Q: The target is an RNase H type-1 domain-containing protein from Sesamum, and the binder is a 65-residue minibinder.

Target sequence: MAGTTQEDVPKERPWLLHVDESSTVQGSGAGVVITSPQGEDMEFAIKFDFKSSKNEAEYEALVLGMRMAQDAGASHLLAYSDSRLIVKQVSREYEAKEDSMVQYLQQIEELKTKFKSFQLQQIPKERTLKQIPCQN

Starting binder sequence: SNYLLEYEYKLRPDPPIDVEKVTEAFRRFVEERVKEFGDDYESEFEREDYKDGTTIATVRVRRKQ

In silico complex, binder last:
Amino acid sequence: MAGTTQEDVPKERPWLLHVDESSTVQGSGAGVVITSPQGEDMEFAIKFDFKSSKNEAEYEALVLGMRMAQDAGASHLLAYSDSRLIVKQVSREYEAKEDSMVQYLQQIEELKTKFKSFQLQQIPKERTLKQIPCQN
Amino acid sequence: SNYLLEYEYKLRPDPPIDVEKVTEAFRRFVEERVKEFGDDYESEFEREDYKDGTTIATVRVRRKQ
Repeated sequence: MAGTTQEDVPKERPWLLHVDESSTVQGSGAGVVITSPQGEDMEFAIKFDFKSSKNEAEYEALVLGMRMAQDAGASHLLAYSDSRLIVKQVSREYEAKEDSMVQYLQQIEELKTKFKSFQLQQIPKERTLKQIPCQN
Repeated sequence: SNYLLEYEYKLRPDPPIDVEKVTEAFRRFVEERVKEFGDDYESEFEREDYKDGTTIATVRVRRKQ
């Protein structure tokens, strides 16, 4: 049984979500870029004023990005992370044992139900959004 | 034992989106997030608009006194 749409050129192109972690002088952080189907970017950042794991920062950023994309009206979301651990935990290929990771996974599973389609893929480090390391 | 979190967004100059709508959605997200941390936490919202069209909004989370 085919879907209802003929899927040649999708009428609703997916929103893109890029998440990566970063470290600052004060502590851990994560960056979020949400790109609309028209190519419009929204950038967010999360900074922790204490030492937290890079994984916790990136999970928080993923939750933020998914929620903001939902609020912006995204029905189809394609997310990218350079964290193999997070991608594999969300896909259930790896087991999460730490309580904070389990709680994040529960939140992500709930958020996934808000989209018609959701996919999280690992992106190689060289394909992260960094073109100009120096300033302009 | 007290956490201080800072959520920040930054819109590039000349964004093609409704800055007020994005700012409100961001503020609402963080306020709901802070409630999930528990009643012992509160947040402060700050926004700065720059002449080049950049907007930076920050929510700082701290433990109540």

A: All structures and outcomes here are computed predictions, plausible but not confirmed by measurement.

Q: Up, down, or flat: how does R28M affect predicted binding?

A: Flat. Arg28, in the binder's first helix, has no consistent contact with the target in this design, and neither does Met28. The starting sequence remains the baseline, the best design so far, on which each trial builds.

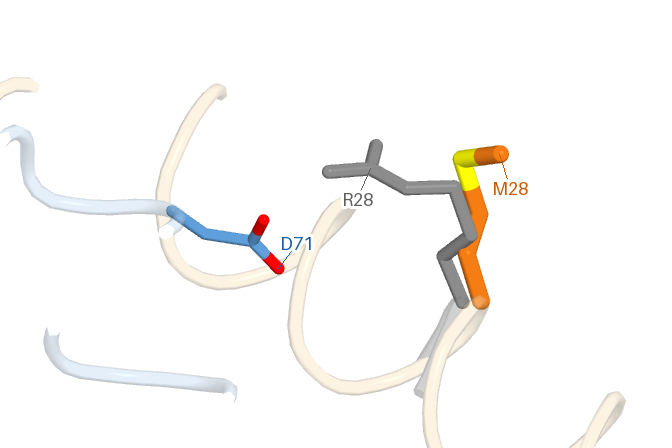
R28M near the target's Asp71, with the old side chain gray, the new one orange and target residues blue. In every panel, a dashed line is a polar contact in that particular model; the text follows the consensus of the predictions, so the two can differ.

Q: Tell me plainly whether L11P is predicted to help or harm binding.

A: It harms predicted binding. Leu11, in the binder's first strand, only grazes the target's Met42, and the proline variant cannot be placed reliably. Proline lacks a backbone NH and fits poorly in strands, so it may distort this one, which pairs with a target strand. Leu11 stays.

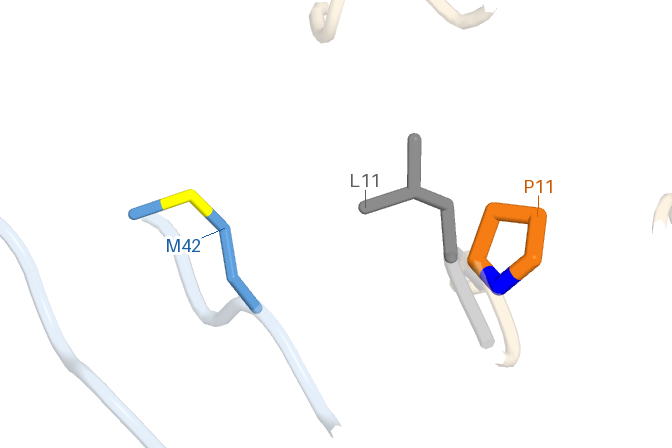
L11P beside the target's Met42.

Q: Should L5M+P16G be considered a predicted downgrade from the baseline?

A: No, an upgrade. On the binder's strand, Met5 rests against the target's Phe48 and Phe50, as Leu5 does. In the following loop, Pro16 lies against the target's Glu40, whereas Gly16 hardly reaches it. Flexible methionine may fit the aromatic rings better, or glycine may relax the loop, but neither can be credited separately. Both enter the baseline.

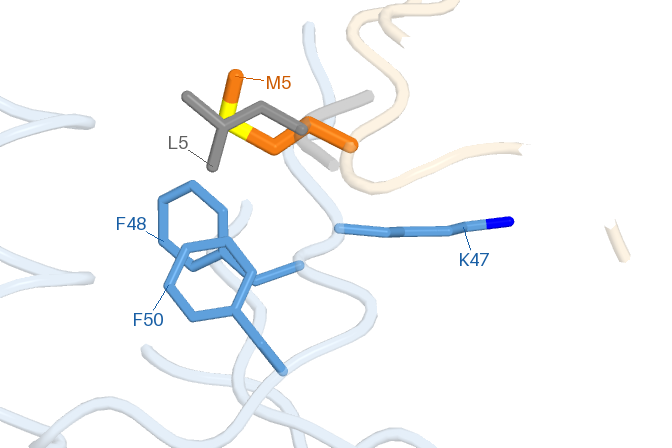
L5M with the target's Lys47, Phe48 and Phe50.

Q: If we make A25L, do we expect to lose affinity?

A: Yes, predicted affinity falls. Ala25, in the binder's helix, sits against the target's Met68, while Leu25 meets the target's Asp71 instead. Trading a nonpolar partner for a carboxylate may be unfavorable in these surroundings. Ala25 stays.

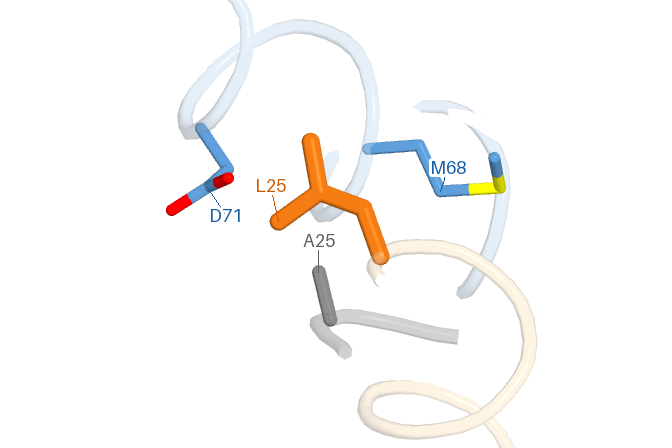
A25L with the target's Met68 and Asp71.

Q: Is modelled binding preserved in the K10D+A25L variant?

A: No, it's reduced. The binder's Lys10 makes a backbone hydrogen bond with the target's Glu43, but Asp10 scarcely contacts it. Leu25 again gives up the target's Met68 and only brushes Asp71. Packing shifts elsewhere, and the binder's Glu32 loses its salt bridge to the target's Arg67. Aspartate is a poor strand former and may repel Glu43, but A25L is unfavorable alone, so the blame cannot be divided. Neither is kept.

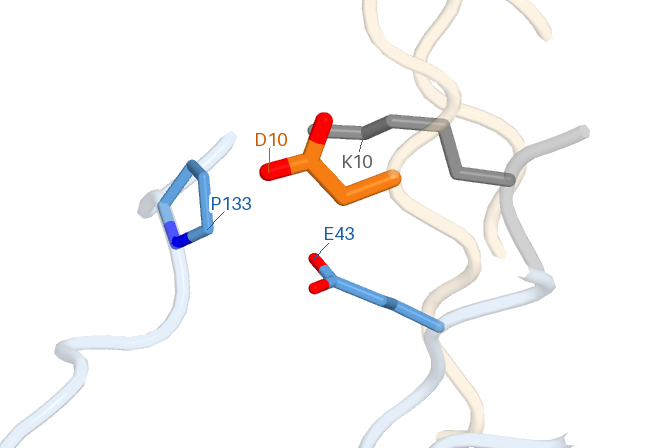
K10D with the target's Glu43 and Pro133.

Q: Does A25L+R28K weaken the predicted interaction?

A: No, it is essentially unaffected. Leu25 again swaps the target's Met68 for Asp71, and Lys28 loses the faint contact that Arg28 has with Asp71 in this baseline. The cost of leucine therefore seems to depend on its neighbor a helical turn away, though the contacts don't show why. The baseline is unchanged.

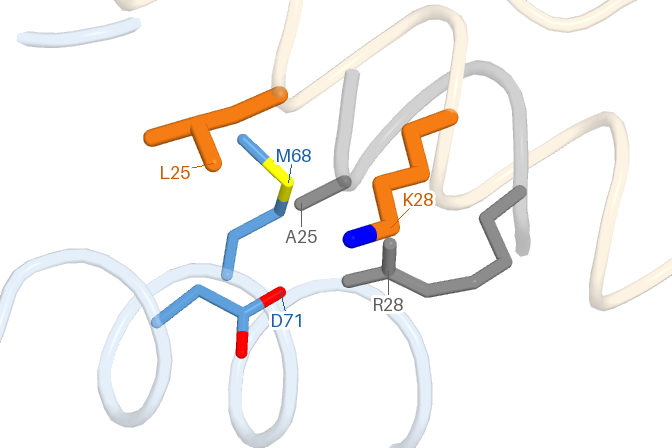
A25L+R28K with the target's Met68 and Asp71.

Q: Does G16S send predicted binding up or down, or leave it flat?

A: It leaves it flat. In the binder's loop, Ser16 replaces a glancing contact with the target's Glu40 with a hydrogen bond to Gln38. The binder's Leu11 and Phe26 also settle against the target's Met42 and Met68, respectively. Added contacts need not bring a net gain, perhaps because a new hydrogen bond often just replaces one with water. Gly16 stays.

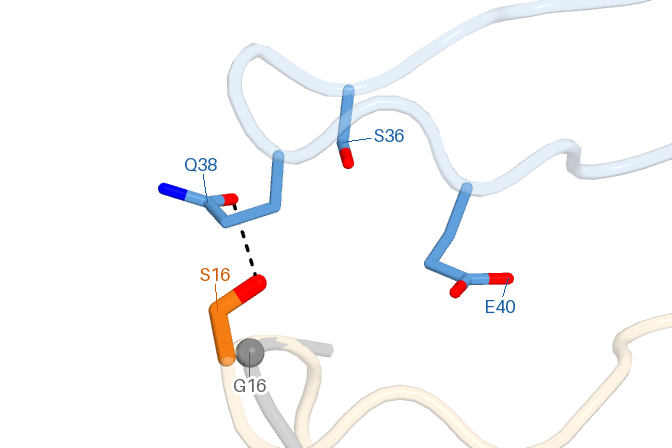
G16S with the target's Ser36, Gln38 and Glu40.

Q: Does E32Q help or harm computed binding?

A: Neither, really. Glu32, on the binder's helix, forms a salt bridge with the target's Arg67, which neutral Gln32 only skims. A close approach of like charges, the binder's Asp14 and the target's Glu40, also disappears. Either the bridge is worth little or the changes offset each other. Glu32 stays.

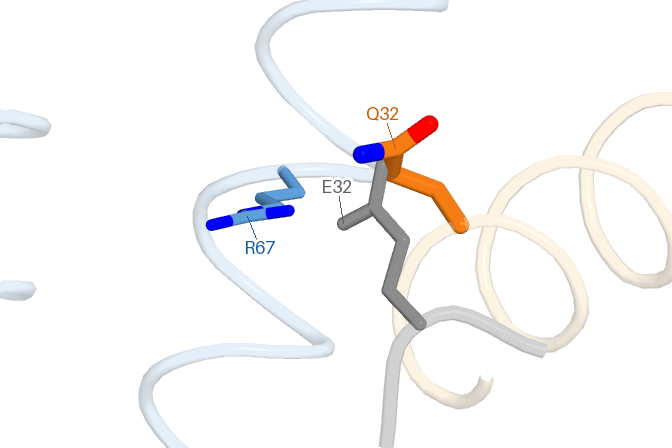
E32Q beside the target's Arg67.

Q: Would the predictions make F29I a downgrade from the baseline?

A: No, a large upgrade. Phe29, on the binder's helix, lies against Val63, Leu64 and Arg67 of the target's helix, while Ile29 sits further along, against Arg67, Met68 and Asp71. The binder's Phe26 gains contact with Met68, and its Glu36 takes over the Arg67 salt bridge from Glu32. A smaller, beta-branched side chain probably lets the helices nest better. F29I joins the baseline.

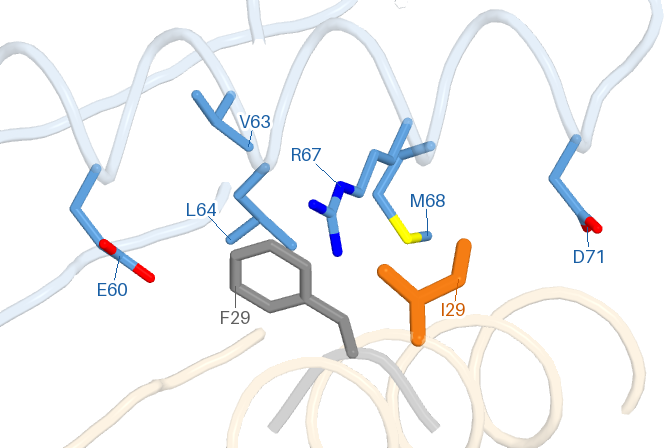
F29I with the target's Glu60, Val63, Leu64, Arg67, Met68 and Asp71.

Q: If we make R33K, do we lose predicted affinity?

A: Yes, it falls. At this position on the binder's helix, both side chains lean on the target's Glu60, form a salt bridge with it and lie near the positive charge of Arg67. Lys33 even adds a hydrogen bond to the target's Gln107, so the contacts don't explain the loss. Arginine's broader, more diffuse charge may suit the site better. Arg33 stays.

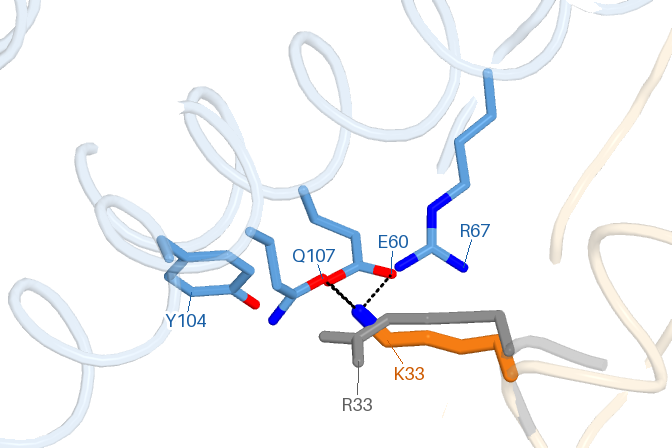
R33K with the target's Glu60, Arg67, Tyr104 and Gln107.

Q: Is binding expected to be preserved with E6S?

A: Yes, essentially preserved. Glu6, on the binder's strand, makes both a backbone hydrogen bond and a salt bridge with the target's Lys47. Ser6 keeps only the backbone bond, which suggests that the charge pair adds little. The baseline keeps Glu6.

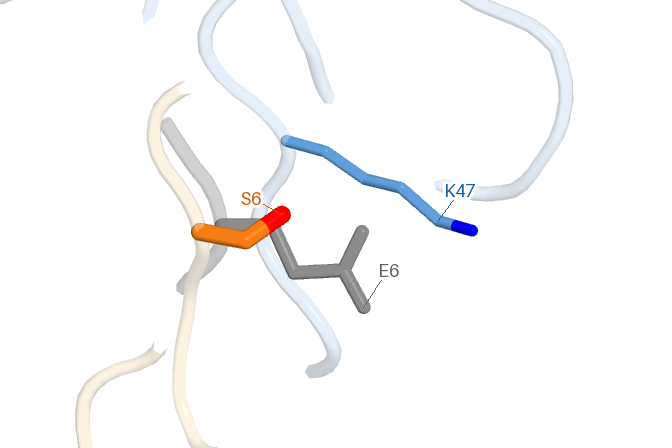
E6S beside the target's Lys47.

Q: Does Y9H+I29M weaken the modelled interaction?

A: Yes, it weakens it. On the binder's strand, His9 touches the target's Phe44 as Tyr9 does, and Met29 retains isoleucine's target partners, Arg67, Met68 and Asp71. The binder's Tyr7 and Leu11 even gain contact with the target's Leu64 and Met42, so the contacts leave the decline unexplained. Histidine may be too polar beside Phe44, or methionine may lack isoleucine's compact shape. The trial cannot separate them, and neither is kept.

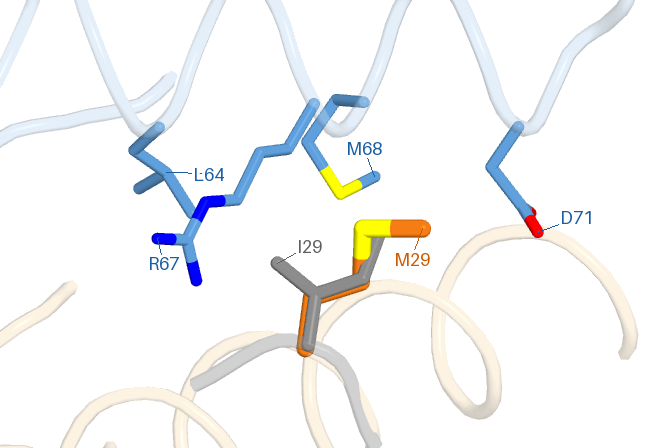
I29M with the target's Leu64, Arg67, Met68 and Asp71.

Q: Up, down, or flat: where does E6R+F26W take predicted binding?

A: Flat. Arg6 keeps the backbone bond to the target's Lys47 and lies along that residue, but like charges now replace the salt bridge. On the binder's helix, Trp26 covers the target's Phe44 and Met68 as Phe26 does, while the binder's Leu11 gains contact with Met42. A larger ring seems to fit, though opposing effects could be cancelling. The baseline stands.

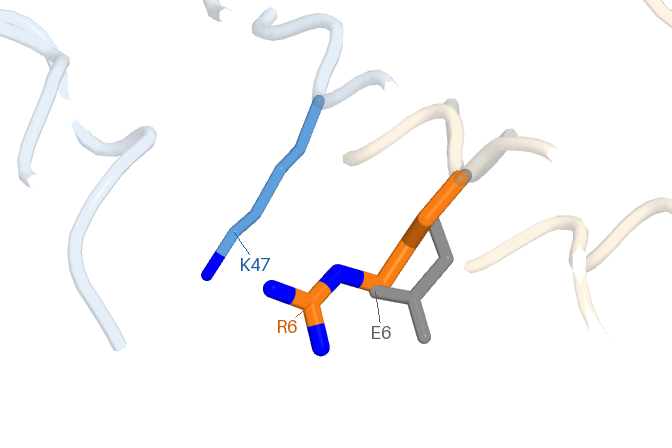
E6R beside the target's Lys47.

Q: Plainly, is E6W+E36I expected to help or harm binding?

A: To harm it. Trp6 keeps the backbone bond and rests against the target's Lys47 without a salt bridge. On the binder's helix, Ile36 loses Glu36's bridge to the target's Arg67 and finds no lasting partner. Since position 6 gives up its bridge in other trials without evident cost, E36I is the likelier cause, although bulky tryptophan may contribute. Neither is kept.

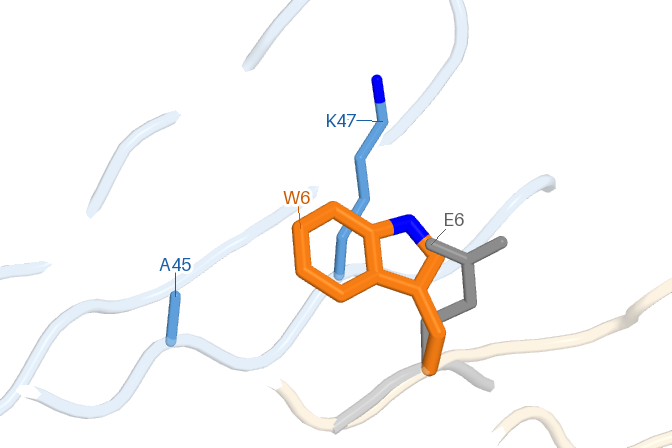
E6W with the target's Ala45 and Lys47.

Q: Should we regard I29V as a predicted downgrade?

A: No, essentially a lateral move. Val29 reaches the same target residues as Ile29, namely Arg67, Met68 and Asp71, although the binder's Phe26 loses touch with Met68. Valine is also compact and beta-branched, supporting the idea that this shape suits the site. Ile29 stays.

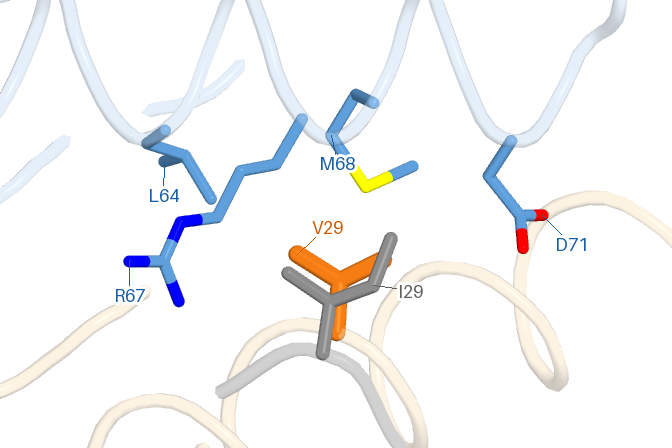
I29V with the target's Leu64, Arg67, Met68 and Asp71.

Q: If we make K10R+R28Q, do we lose computed affinity?

A: No, computed affinity is kept. Arg10 retains Lys10's backbone bond to the target's Glu43, as well as its charge. The binder's Arg28 forms a salt bridge with the target's Asp71 in this baseline, whereas Gln28 has no stable contact, so that bridge appears dispensable. Neither substitution is carried forward.

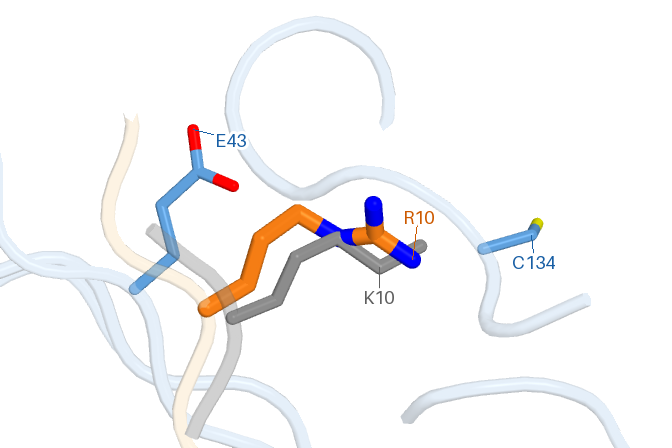
K10R with the target's Glu43 and Cys134.

Q: Is predicted binding preserved in the Y9M variant?

A: Preserved and improved. Met9 lies against the target's Phe44, as Tyr9 does, and the binder's Leu11 gains contact with the target's Met42. That contact also appears in variants that don't improve, so it is unlikely to be the whole explanation. A flexible, nonpolar chain may fit against Phe44 better than a ring carrying a polar group. Y9M enters the baseline.

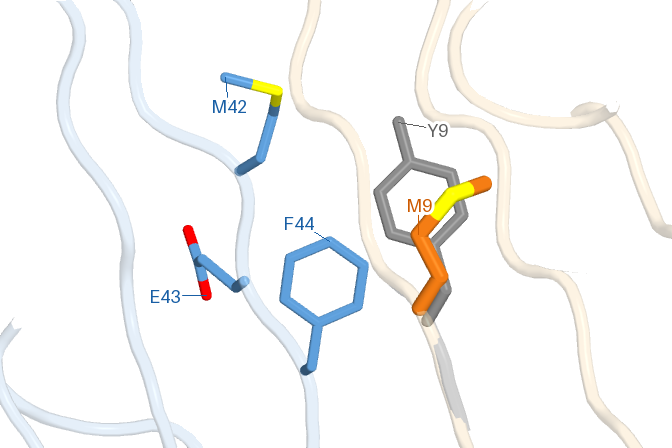
Y9M with the target's Met42, Glu43 and Phe44.

Q: Which design ranks best overall?

A: The one carrying L5M+Y9M+P16G+F29I. It is predicted to be far better than the start, and its interface is modelled with confidence.

Final binder sequence: SNYLMEYEMKLRPDPGIDVEKVTEAFRRIVEERVKEFGDDYESEFEREDYKDGTTIATVRVRRKQ

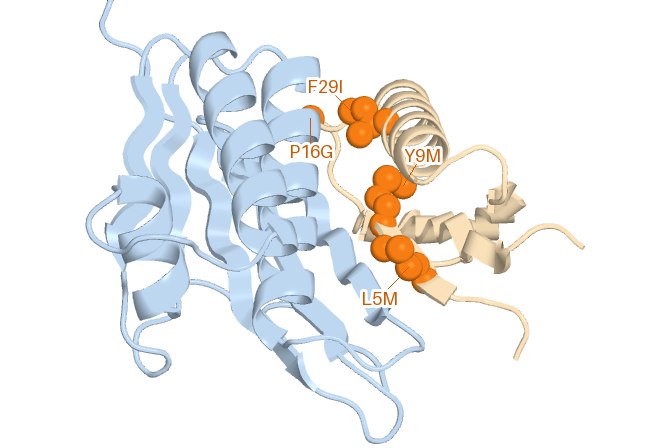
The final complex, with the target pale blue, the binder pale orange and side chains that differ from the start as orange spheres.

Q: What does this target want from a binder?

A: The predictions favor a paired strand backed by a closely fitting helix. Binder residues 4, 6, 8 and 10 make backbone hydrogen bonds with the target's Asp49, Lys47, Ala45 and Glu43. Side chains there have some freedom: serine is tolerated at position 6, as is arginine at 6 or 10 in the combinations tried.

Between those positions, the predictions favor largely hydrophobic side chains. The binder's Met5 meets the target's Phe48, Tyr7 meets Ile46 and hydrogen bonds to Glu60, Met9 meets Phe44, and Leu11 meets Met42. Methionine at 9 is an improvement by itself, while Met5 is supported only together with Gly16 in the loop.

On the binder's helix, the clearest preference is for compact, beta-branched isoleucine or valine at 29, against the target's Arg67, Met68 and Asp71. Nearby, an aromatic residue at 26 covers the target's Phe44 and Met68. Arginine is preferred to lysine at 33, opposite the target's Glu60, and glutamate at 36, opposite Arg67, is probably worth keeping. Salt bridges from binder positions 6, 28 and 32 seem to matter less.

The predictions argue against proline at binder position 11, phenylalanine at 29, and leucine at 25 while Arg28 is present. Aspartate at 10, histidine at 9, methionine at 29, tryptophan at 6 and isoleucine at 36 also warrant caution, though each appears only in an unfavorable pair.